Designing a minibinder against Niemann-Pick type C2 sterol transporter 3 from Nematostella vectensis

Target sequence: MLVPSSTKTIKYRDCGSQEGEIVGMDISPCDSEPCVLKRGTSVDGSLTFIPHEDLKRAKLSAHAIIDKLPLPLPIPSDACQGYGLSCPVDSGVKSMFKIHQAIESEFPVGNLTLKAAVTDSDTSQVVFCFEVDLEIA

Starting binder: PEVIFYFNGFEFEFLAEDEEEAEAAKSYLRPILAQYAKQYREERGENGEGGEDAKISENAMRWIRFNLRQYLRQYLEELEEEEEQQ

Co-folded model of the target and the binder:
Amino acid sequence: MLVPSSTKTIKYRDCGSQEGEIVGMDISPCDSEPCVLKRGTSVDGSLTFIPHEDLKRAKLSAHAIIDKLPLPLPIPSDACQGYGLSCPVDSGVKSMFKIHQAIESEFPVGNLTLKAAVTDSDTSQVVFCFEVDLEIA
Amino acid sequence: PEVIFYFNGFEFEFLAEDEEEAEAAKSYLRPILAQYAKQYREERGENGEGGEDAKISENAMRWIRFNLRQYLRQYLEELEEEEEQQ
Repeated sequence: MLVPSSTKTIKYRDCGSQEGEIVGMDISPCDSEPCVLKRGTSVDGSLTFIPHEDLKRAKLSAHAIIDKLPLPLPIPSDACQGYGLSCPVDSGVKSMFKIHQAIESEFPVGNLTLKAAVTDSDTSQVVFCFEVDLEIA
Repeated sequence: PEVIFYFNGFEFEFLAEDEEEAEAAKSYLRPILAQYAKQYREERGENGEGGEDAKISENAMRWIRFNLRQYLRQYLEELEEEEEQQ
């Protein structure tokens, strides 16, 4: 009942969600905040949100912020492919955006802030934007 | 053979099978590195007060090298898959 499989609802900062509203964010495995992502393992993240407009085409961007320096991350940019969204997503329908990431041995150890945003390709408005503090070990 | 790609005081080493692959890799990485160098220079300019620049610079360099290796790995794997499927 009270000790799930190390999934944690985590704190995040909204960085400009316009065409949608973030409801919550979960990371698994995660036992602390910042979540410690261990090299040699994989992590699953999910973000629950409600779009305010029909979402047909969307672009994902992500940065690792290191000592205040935002570094673009090499991730697939089509938010409608491979992240659990079935585009078009209807306005007002609670939806879940999912990421699975292997934390390979080459990942730098230490603290970072992950900043990610999904932008509606048709309106150029930000659907959601978040920052979350993480640690790699 | 080992290839050294030098850009704005930044040095990045990688392996390429021949000169054609080395040049393709450099052309693929150059705009990515240019963006990182620009962002890195701007951050140092705002903080250009000695000691902290060296520490921040080293952390940023580790992440930049990591990201470049991931970009290059994806690029070379994509090329290799295309050759094997033909």

All structures and binding outcomes here are computed predictions, and none has been tested by experiment.

1. Is I64F predicted to strengthen or weaken the complex? It weakens it. The binder's Ile64, in helix 2, rests against target Leu71, whereas the variant cannot be placed reliably. A rigid aromatic ring may fit poorly here. The starting design remains the running best.

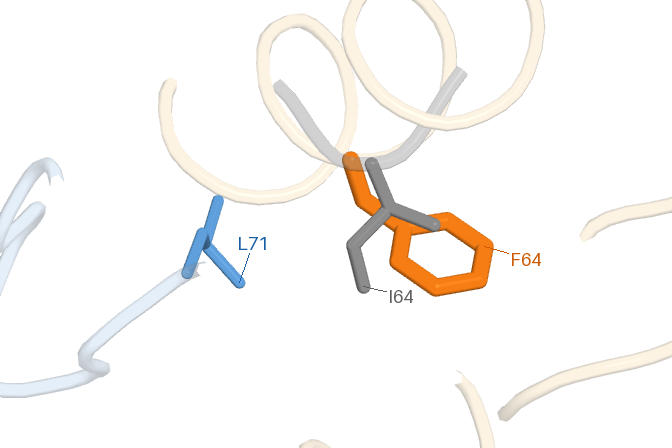
I64F beside target Leu71, with the old side chain gray, the new one orange and the target blue. Each close-up shows one of several predicted models, with close polar atoms joined by dashes; some don't hold up in repeat predictions, and the text doesn't count them.

2. Is the F66M variant expected to keep, gain or lose binding? It is likely to lose a great deal. In helix 2, the binder's Phe66 lies against target Glu106, Phe107 and Pro108. Methionine yields no dependable model of the complex, suggesting that hydrophobicity alone cannot replace the flat ring.

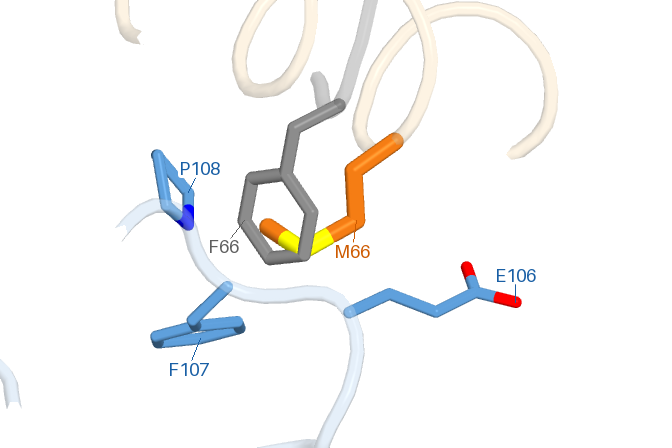
F66M with target Glu106, Phe107 and Pro108.

3. Is Q39L predicted to be beneficial, detrimental or neutral? Neutral. The binder's Gln39, in helix 1, only grazes the target strand from Leu69 to Pro72. Leucine settles against Pro72, but the added nonpolar contact brings no clear benefit, and Gln39 stays.

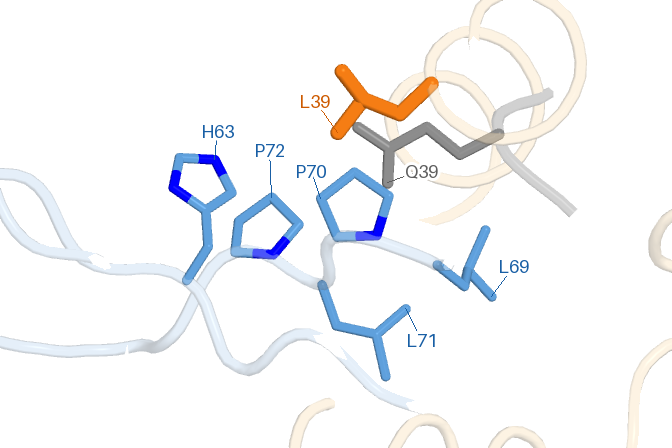
Q39L near the target stretch from Leu69 to Pro72.

4. Does F66N strengthen or weaken the modelled complex? It weakens it greatly. The binder's ring against target Glu106, Phe107 and Pro108 gives way to a small polar amide, and no reliable binding arrangement emerges. Asparagine probably covers too little of this loop.

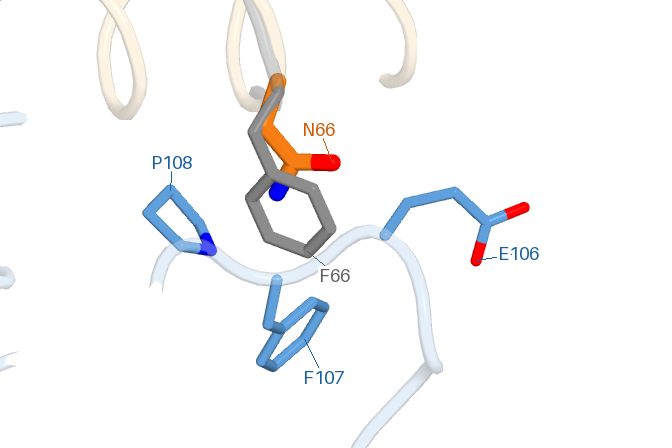
F66N with target Glu106, Phe107 and Pro108.

5. Should we expect N59Q to keep, gain or lose binding? It is likely to keep it. Asparagine and the longer glutamine both touch target Ile66 from the binder's helix 2, so the extra reach appears to add little. Asn59 stays.

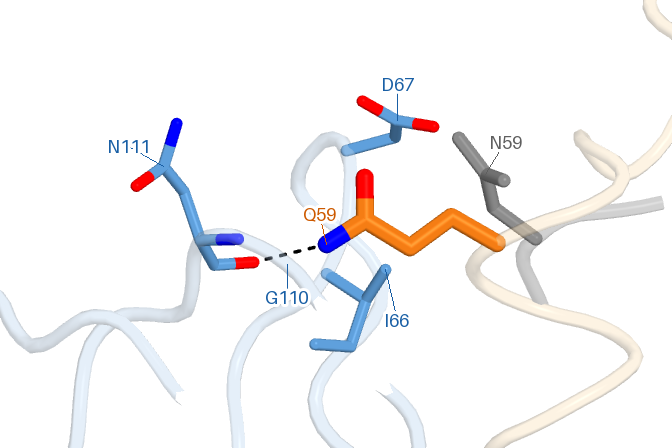
N59Q near target Ile66, Asp67, Gly110 and Asn111.

6. Would you predict Q39F to help, harm or make no difference? It makes little difference. Where the binder's glutamine skims the target strand, phenylalanine leans on Pro70. As with leucine, a hydrophobic contact here earns nothing clear, and the mutation is set aside.

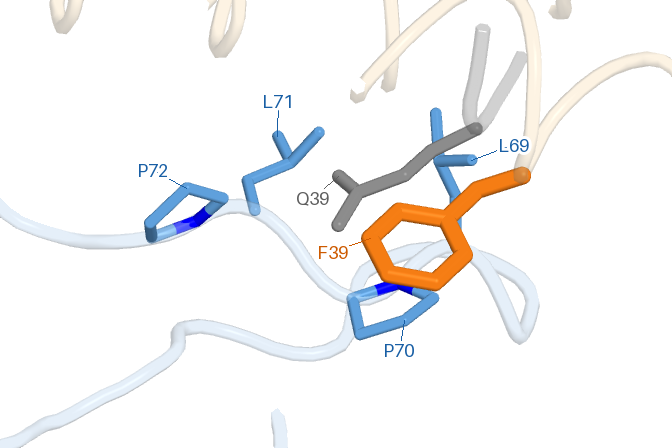
Q39F alongside target Leu69, Pro70, Leu71 and Pro72.

7. Are Q35R, R62Y, N67A and R73F together predicted to strengthen or weaken the complex? They weaken it greatly. Originally, the binder's Gln35 (helix 1) brushes target Pro72 and Arg62 (helix 2) brushes Pro108. Further along helix 2, Asn67 hydrogen-bonds to the target's Pro72 backbone, and Arg73 forms salt bridges with target Glu104 and Glu106. The variant has no trustworthy placement. Losing those polar links is a plausible cause, but no single mutation can be blamed.

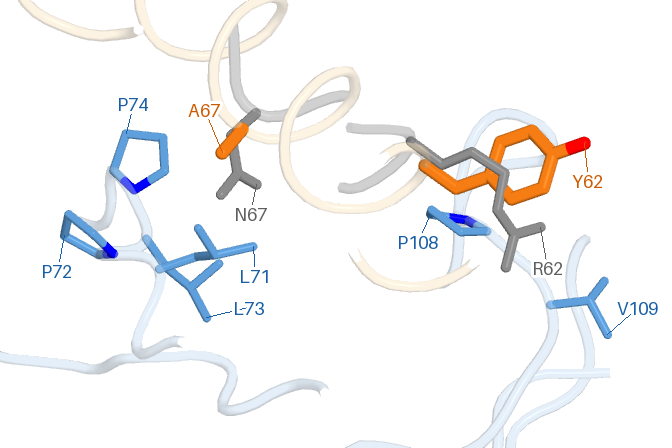
N67A and R62Y with target Leu71 to Pro74, Pro108 and Val109.

8. Is W63A expected to keep, gain or lose binding? It is likely to lose heavily. From helix 2, the binder's Trp63 nestles among target Ala64, Ile66, Leu71, Pro108, Leu112 and Ile136. With alanine the binder finds no convincing position, probably because a methyl group leaves this hydrophobic pocket unfilled.

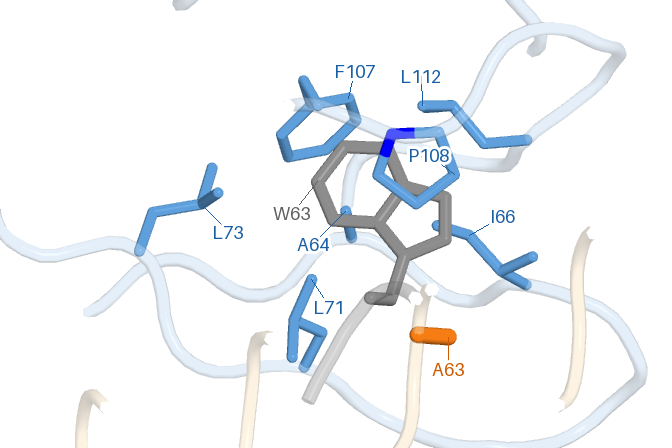
W63A amid target Ala64, Ile66, Leu71, Pro108 and Leu112.

9. Is the predicted effect of N67W beneficial, detrimental or neutral? Neutral. The binder trades its hydrogen bond to the target's Pro72 backbone for packing against Leu71, Leu73 and Pro74. Meanwhile, binder Trp63 loses target Ala64, and binder Gln74 loses its hydrogen bond to the target's Pro74 backbone. Gains and losses seem to cancel, so the starting design stands.

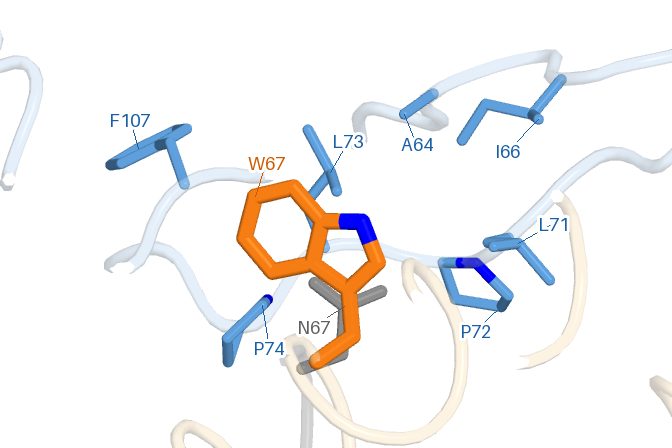
N67W beside the target stretch from Leu71 to Pro74.

10. Do Y36W, N47D, N67I and Y71H together strengthen or weaken the modelled complex? They strengthen it greatly, and this variant becomes the running best. In helix 1, Trp36 retains the tyrosine's packing on target Leu71 and Pro72 but drops its hydrogen bond to the Pro72 backbone, while binder position 47 has no steady contact before or after. In helix 2, Ile67 gives up its predecessor's bond to that backbone and meets target Leu71 and Leu73. The binder's His71 now bonds to the Pro72 backbone and, like Tyr71, touches target Pro74.

Elsewhere, binder Phe7 gains target Leu69, while Trp63 and Gln74 suffer the same losses as with N67W. Covering the target's leucines while still satisfying its backbone may explain the gain, though the credit belongs to the set.

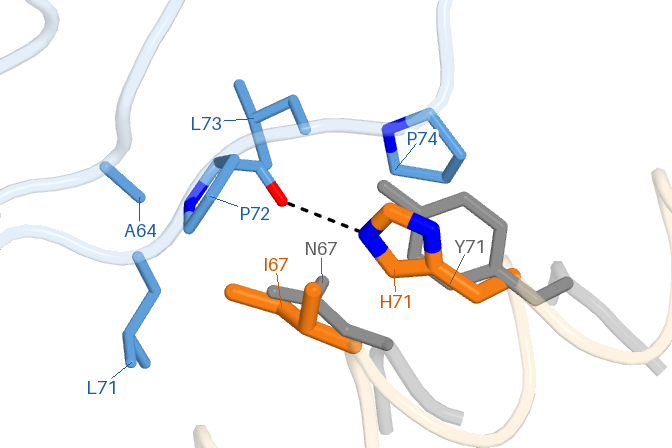
N67I and Y71H with target Leu71, Pro72, Leu73 and Pro74.

11. Is F66D likely to keep, gain or lose binding? It is predicted to lose binding, so Phe66 stays. The binder's aspartate still reaches target Pro108 but no longer Glu106 or Phe107. Lost ring packing fits all the substitutions tried here, and a negative charge near Glu106 may add to the cost.

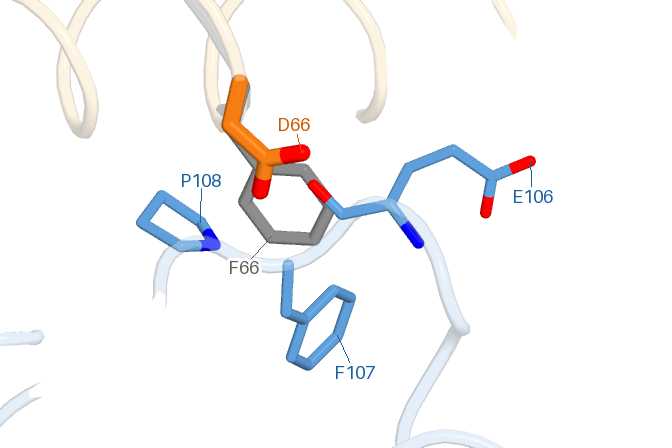
F66D with target Glu106, Phe107 and Pro108.

12. Are F5L, E43I, Q70L and H71Y together predicted to be beneficial, detrimental or neutral? Neutral, and they are not adopted. Binder position 5, in strand 1, makes no lasting contact either way. In helix 1, Ile43 rests on target Pro70, which the glutamate hardly reached. In helix 2, Leu70 keeps the contact with target Pro74, and Tyr71 preserves the histidine's interactions while adding packing on target Pro72. Binder Arg62 gains target Pro108, but binder Trp63 and Gln74 lose target Ile136 and Pro74, respectively. Individual effects could be masking one another.

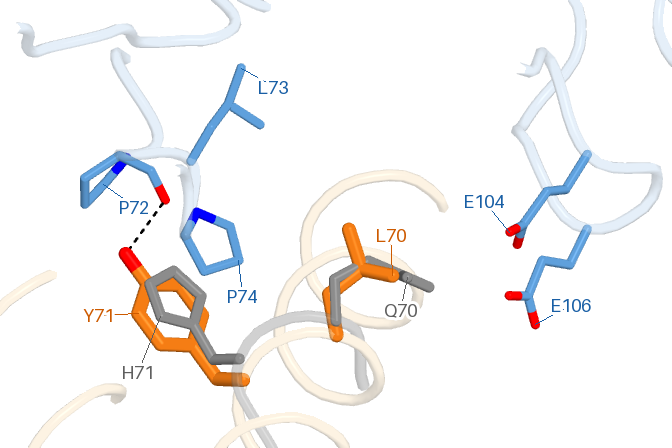
H71Y and Q70L near target Pro72, Pro74, Glu104 and Glu106.

13. Is E43I alone predicted to strengthen or weaken the complex? It strengthens it and joins the running best. Instead of grazing target Pro70, binder position 43 now lies against Lys68 and Leu69. Isoleucine plausibly suits the leucine and the lysine's hydrocarbon stem. Nearby contacts shift too: target Leu69 loses binder Phe7 and Ile64, binder Gln39 meets target Leu69 and Pro70, and binder Arg62 meets target Pro108.

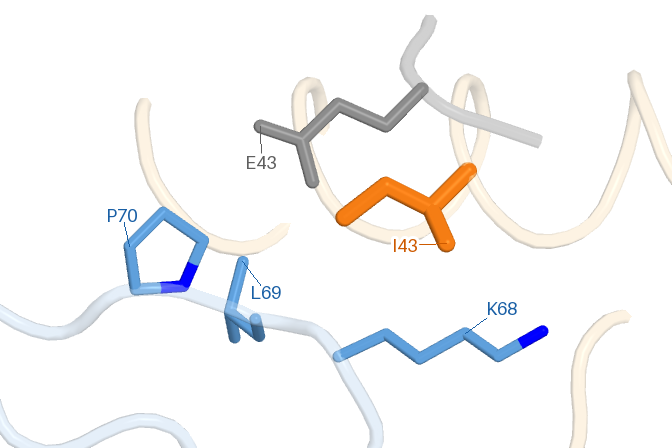
E43I with target Lys68, Leu69 and Pro70, the old binder overlaid on the new pose.

14. Do we expect A60L to keep, gain or lose binding? It is likely to gain, and it is carried forward. In helix 2, the binder's Ala60 touches target Asp67, whereas leucine reaches Ile66. Pairing a larger nonpolar side chain with a nonpolar partner probably extends the hydrophobic patch around binder Trp63.

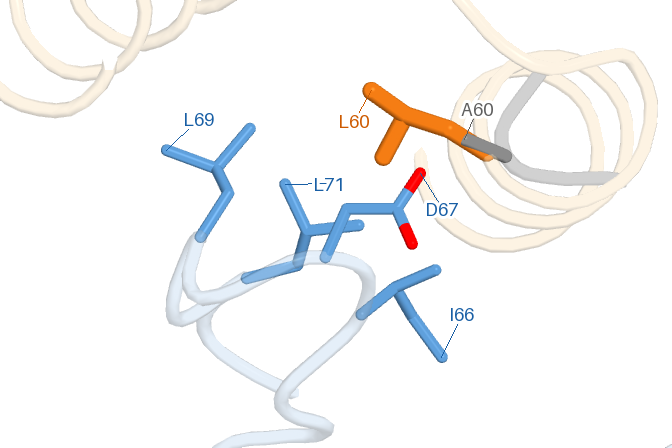
A60L near target Ile66, Asp67, Leu69 and Leu71.

15. Is G50D predicted to help, harm or make no difference? It makes little difference. Neither glycine nor aspartate in this binder loop has a persistent contact with the target, and the running best is unchanged.

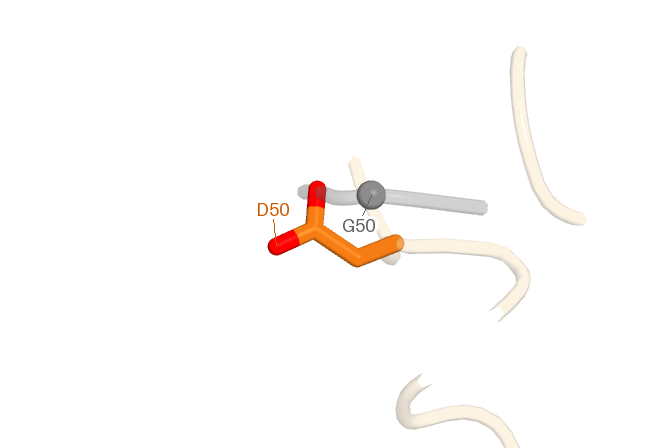
G50D, with no target residue close enough to be drawn.

16. Does I56P strengthen or weaken the modelled complex? It does neither. This binder loop position has no steady target contact with either residue. Binder Gln74 regains its hydrogen bond to the target's Pro74 backbone, without evident benefit, and Ile56 stays.

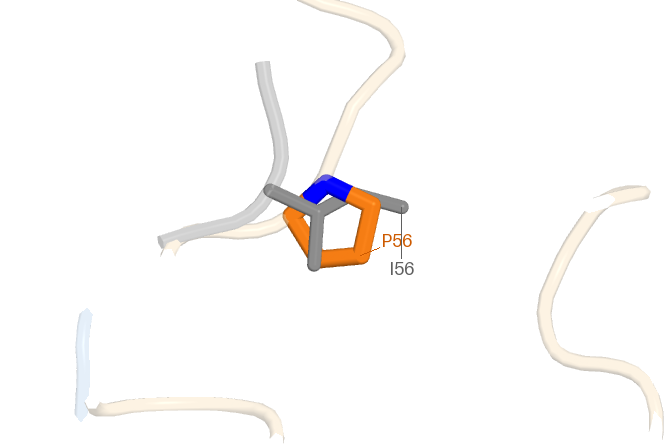
I56P, with no target residue near enough to show.

17. Is I64Q expected to keep, gain or lose binding? It is likely to lose a lot, and is not kept. Glutamine still touches target Leu71, but sets a polar amide against a hydrocarbon. Target Leu69 gains binder Leu60 and loses binder Tyr40, and a salt bridge that has by now formed between binder Asp47 and target Lys68 disappears. Together with I64F, this suggests a need for both nonpolar character and compact shape.

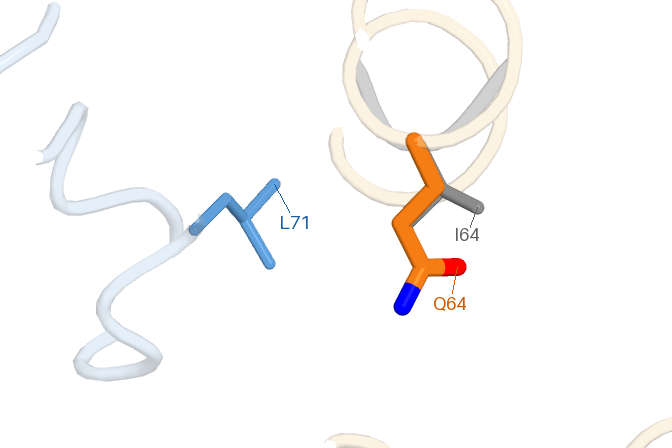
I64Q against target Leu71.

18. Are Y40L, I43L, L60I and R62E together predicted to be beneficial, detrimental or neutral? Strongly detrimental, so the running best holds. In helix 1, Leu40 keeps the tyrosine's contact with target Leu69, while Leu43 retains Leu69 but loses Lys68. In helix 2, Ile60 touches target Asp67 instead of Ile66, and Glu62 meets target Pro108 as arginine did. Binder Asp47 also loses its salt bridge to target Lys68. A poorer fit along this stretch may be responsible, but the mutations' effects cannot be separated.

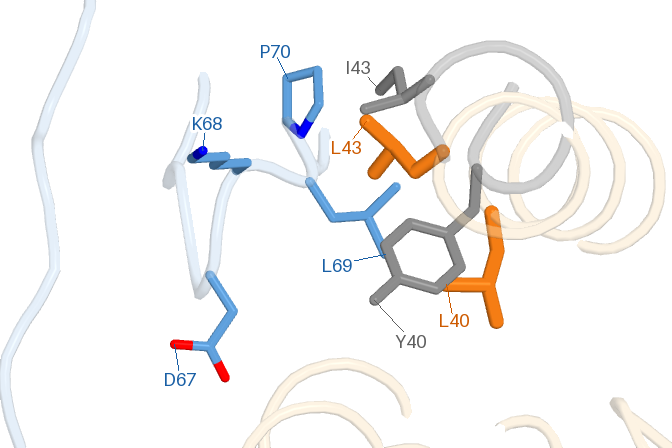
I43L and Y40L with target Asp67, Lys68, Leu69 and Pro70.

19. Is R62M predicted to strengthen or weaken the complex? It does neither, and Arg62 stays. Both binder side chains lie against target Pro108, suggesting that this contact depends on a long stem more than a positive charge.

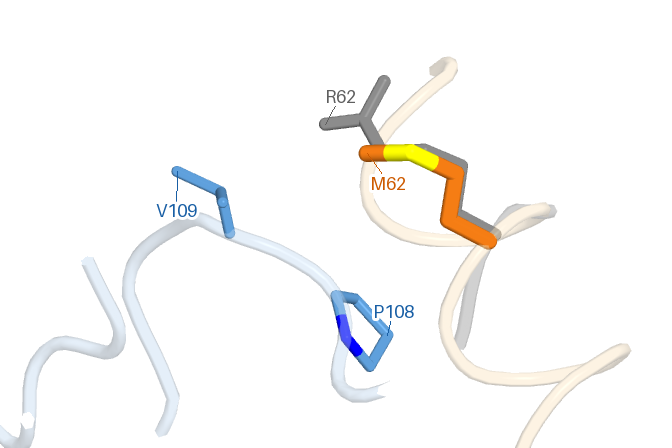
R62M beside target Pro108 and Val109.

The best design overall carries Y36W, E43I, N47D, A60L, N67I and Y71H. Its interface is modelled with confidence, and its predicted binding is far better than the starting design's.

Final binder: PEVIFYFNGFEFEFLAEDEEEAEAAKSYLRPILAQWAKQYREIRGEDGEGGEDAKISENLMRWIRFILRQHLRQYLEELEEEEEQQ

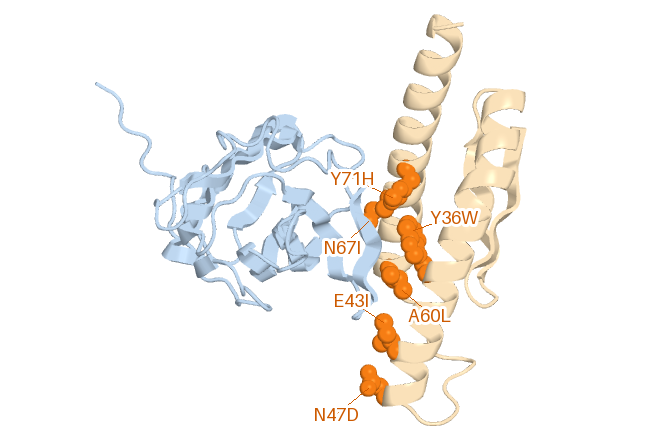
The final complex, with the target pale blue, the binder pale orange and side chains that differ from the start as orange spheres.

The predictions favor a mainly hydrophobic face built around the binder's helix 2. Trp63 supplies a large ring for the pocket formed by target Ala64, Ile66, Pro108, Leu112 and Ile136, and Phe66 supplies a flat one for target Glu106 to Pro108. Branched aliphatic side chains suit the neighboring surface: binder Ile43 against target Lys68 and Leu69, Leu60 against target Ile66, and Ile64 against target Leu71. Binder Trp36, Tyr40 and Ile67 also cover the target's leucine-rich strand, though their separate contributions are untested.

Polar links border this face in the final model, joining binder His71 to the target's Pro72 backbone, binder Gln70 and Arg73 to target Glu106, binder Asp47 to target Lys68, and binder Ser57 to target Asp67. Binder positions 39, 50, 56, 59 and 62 tolerate the single mutations tried, without gain. The predictions argue against shrinking binder Trp63, removing the ring of Phe66, or replacing Ile64 with a bulky aromatic or polar side chain.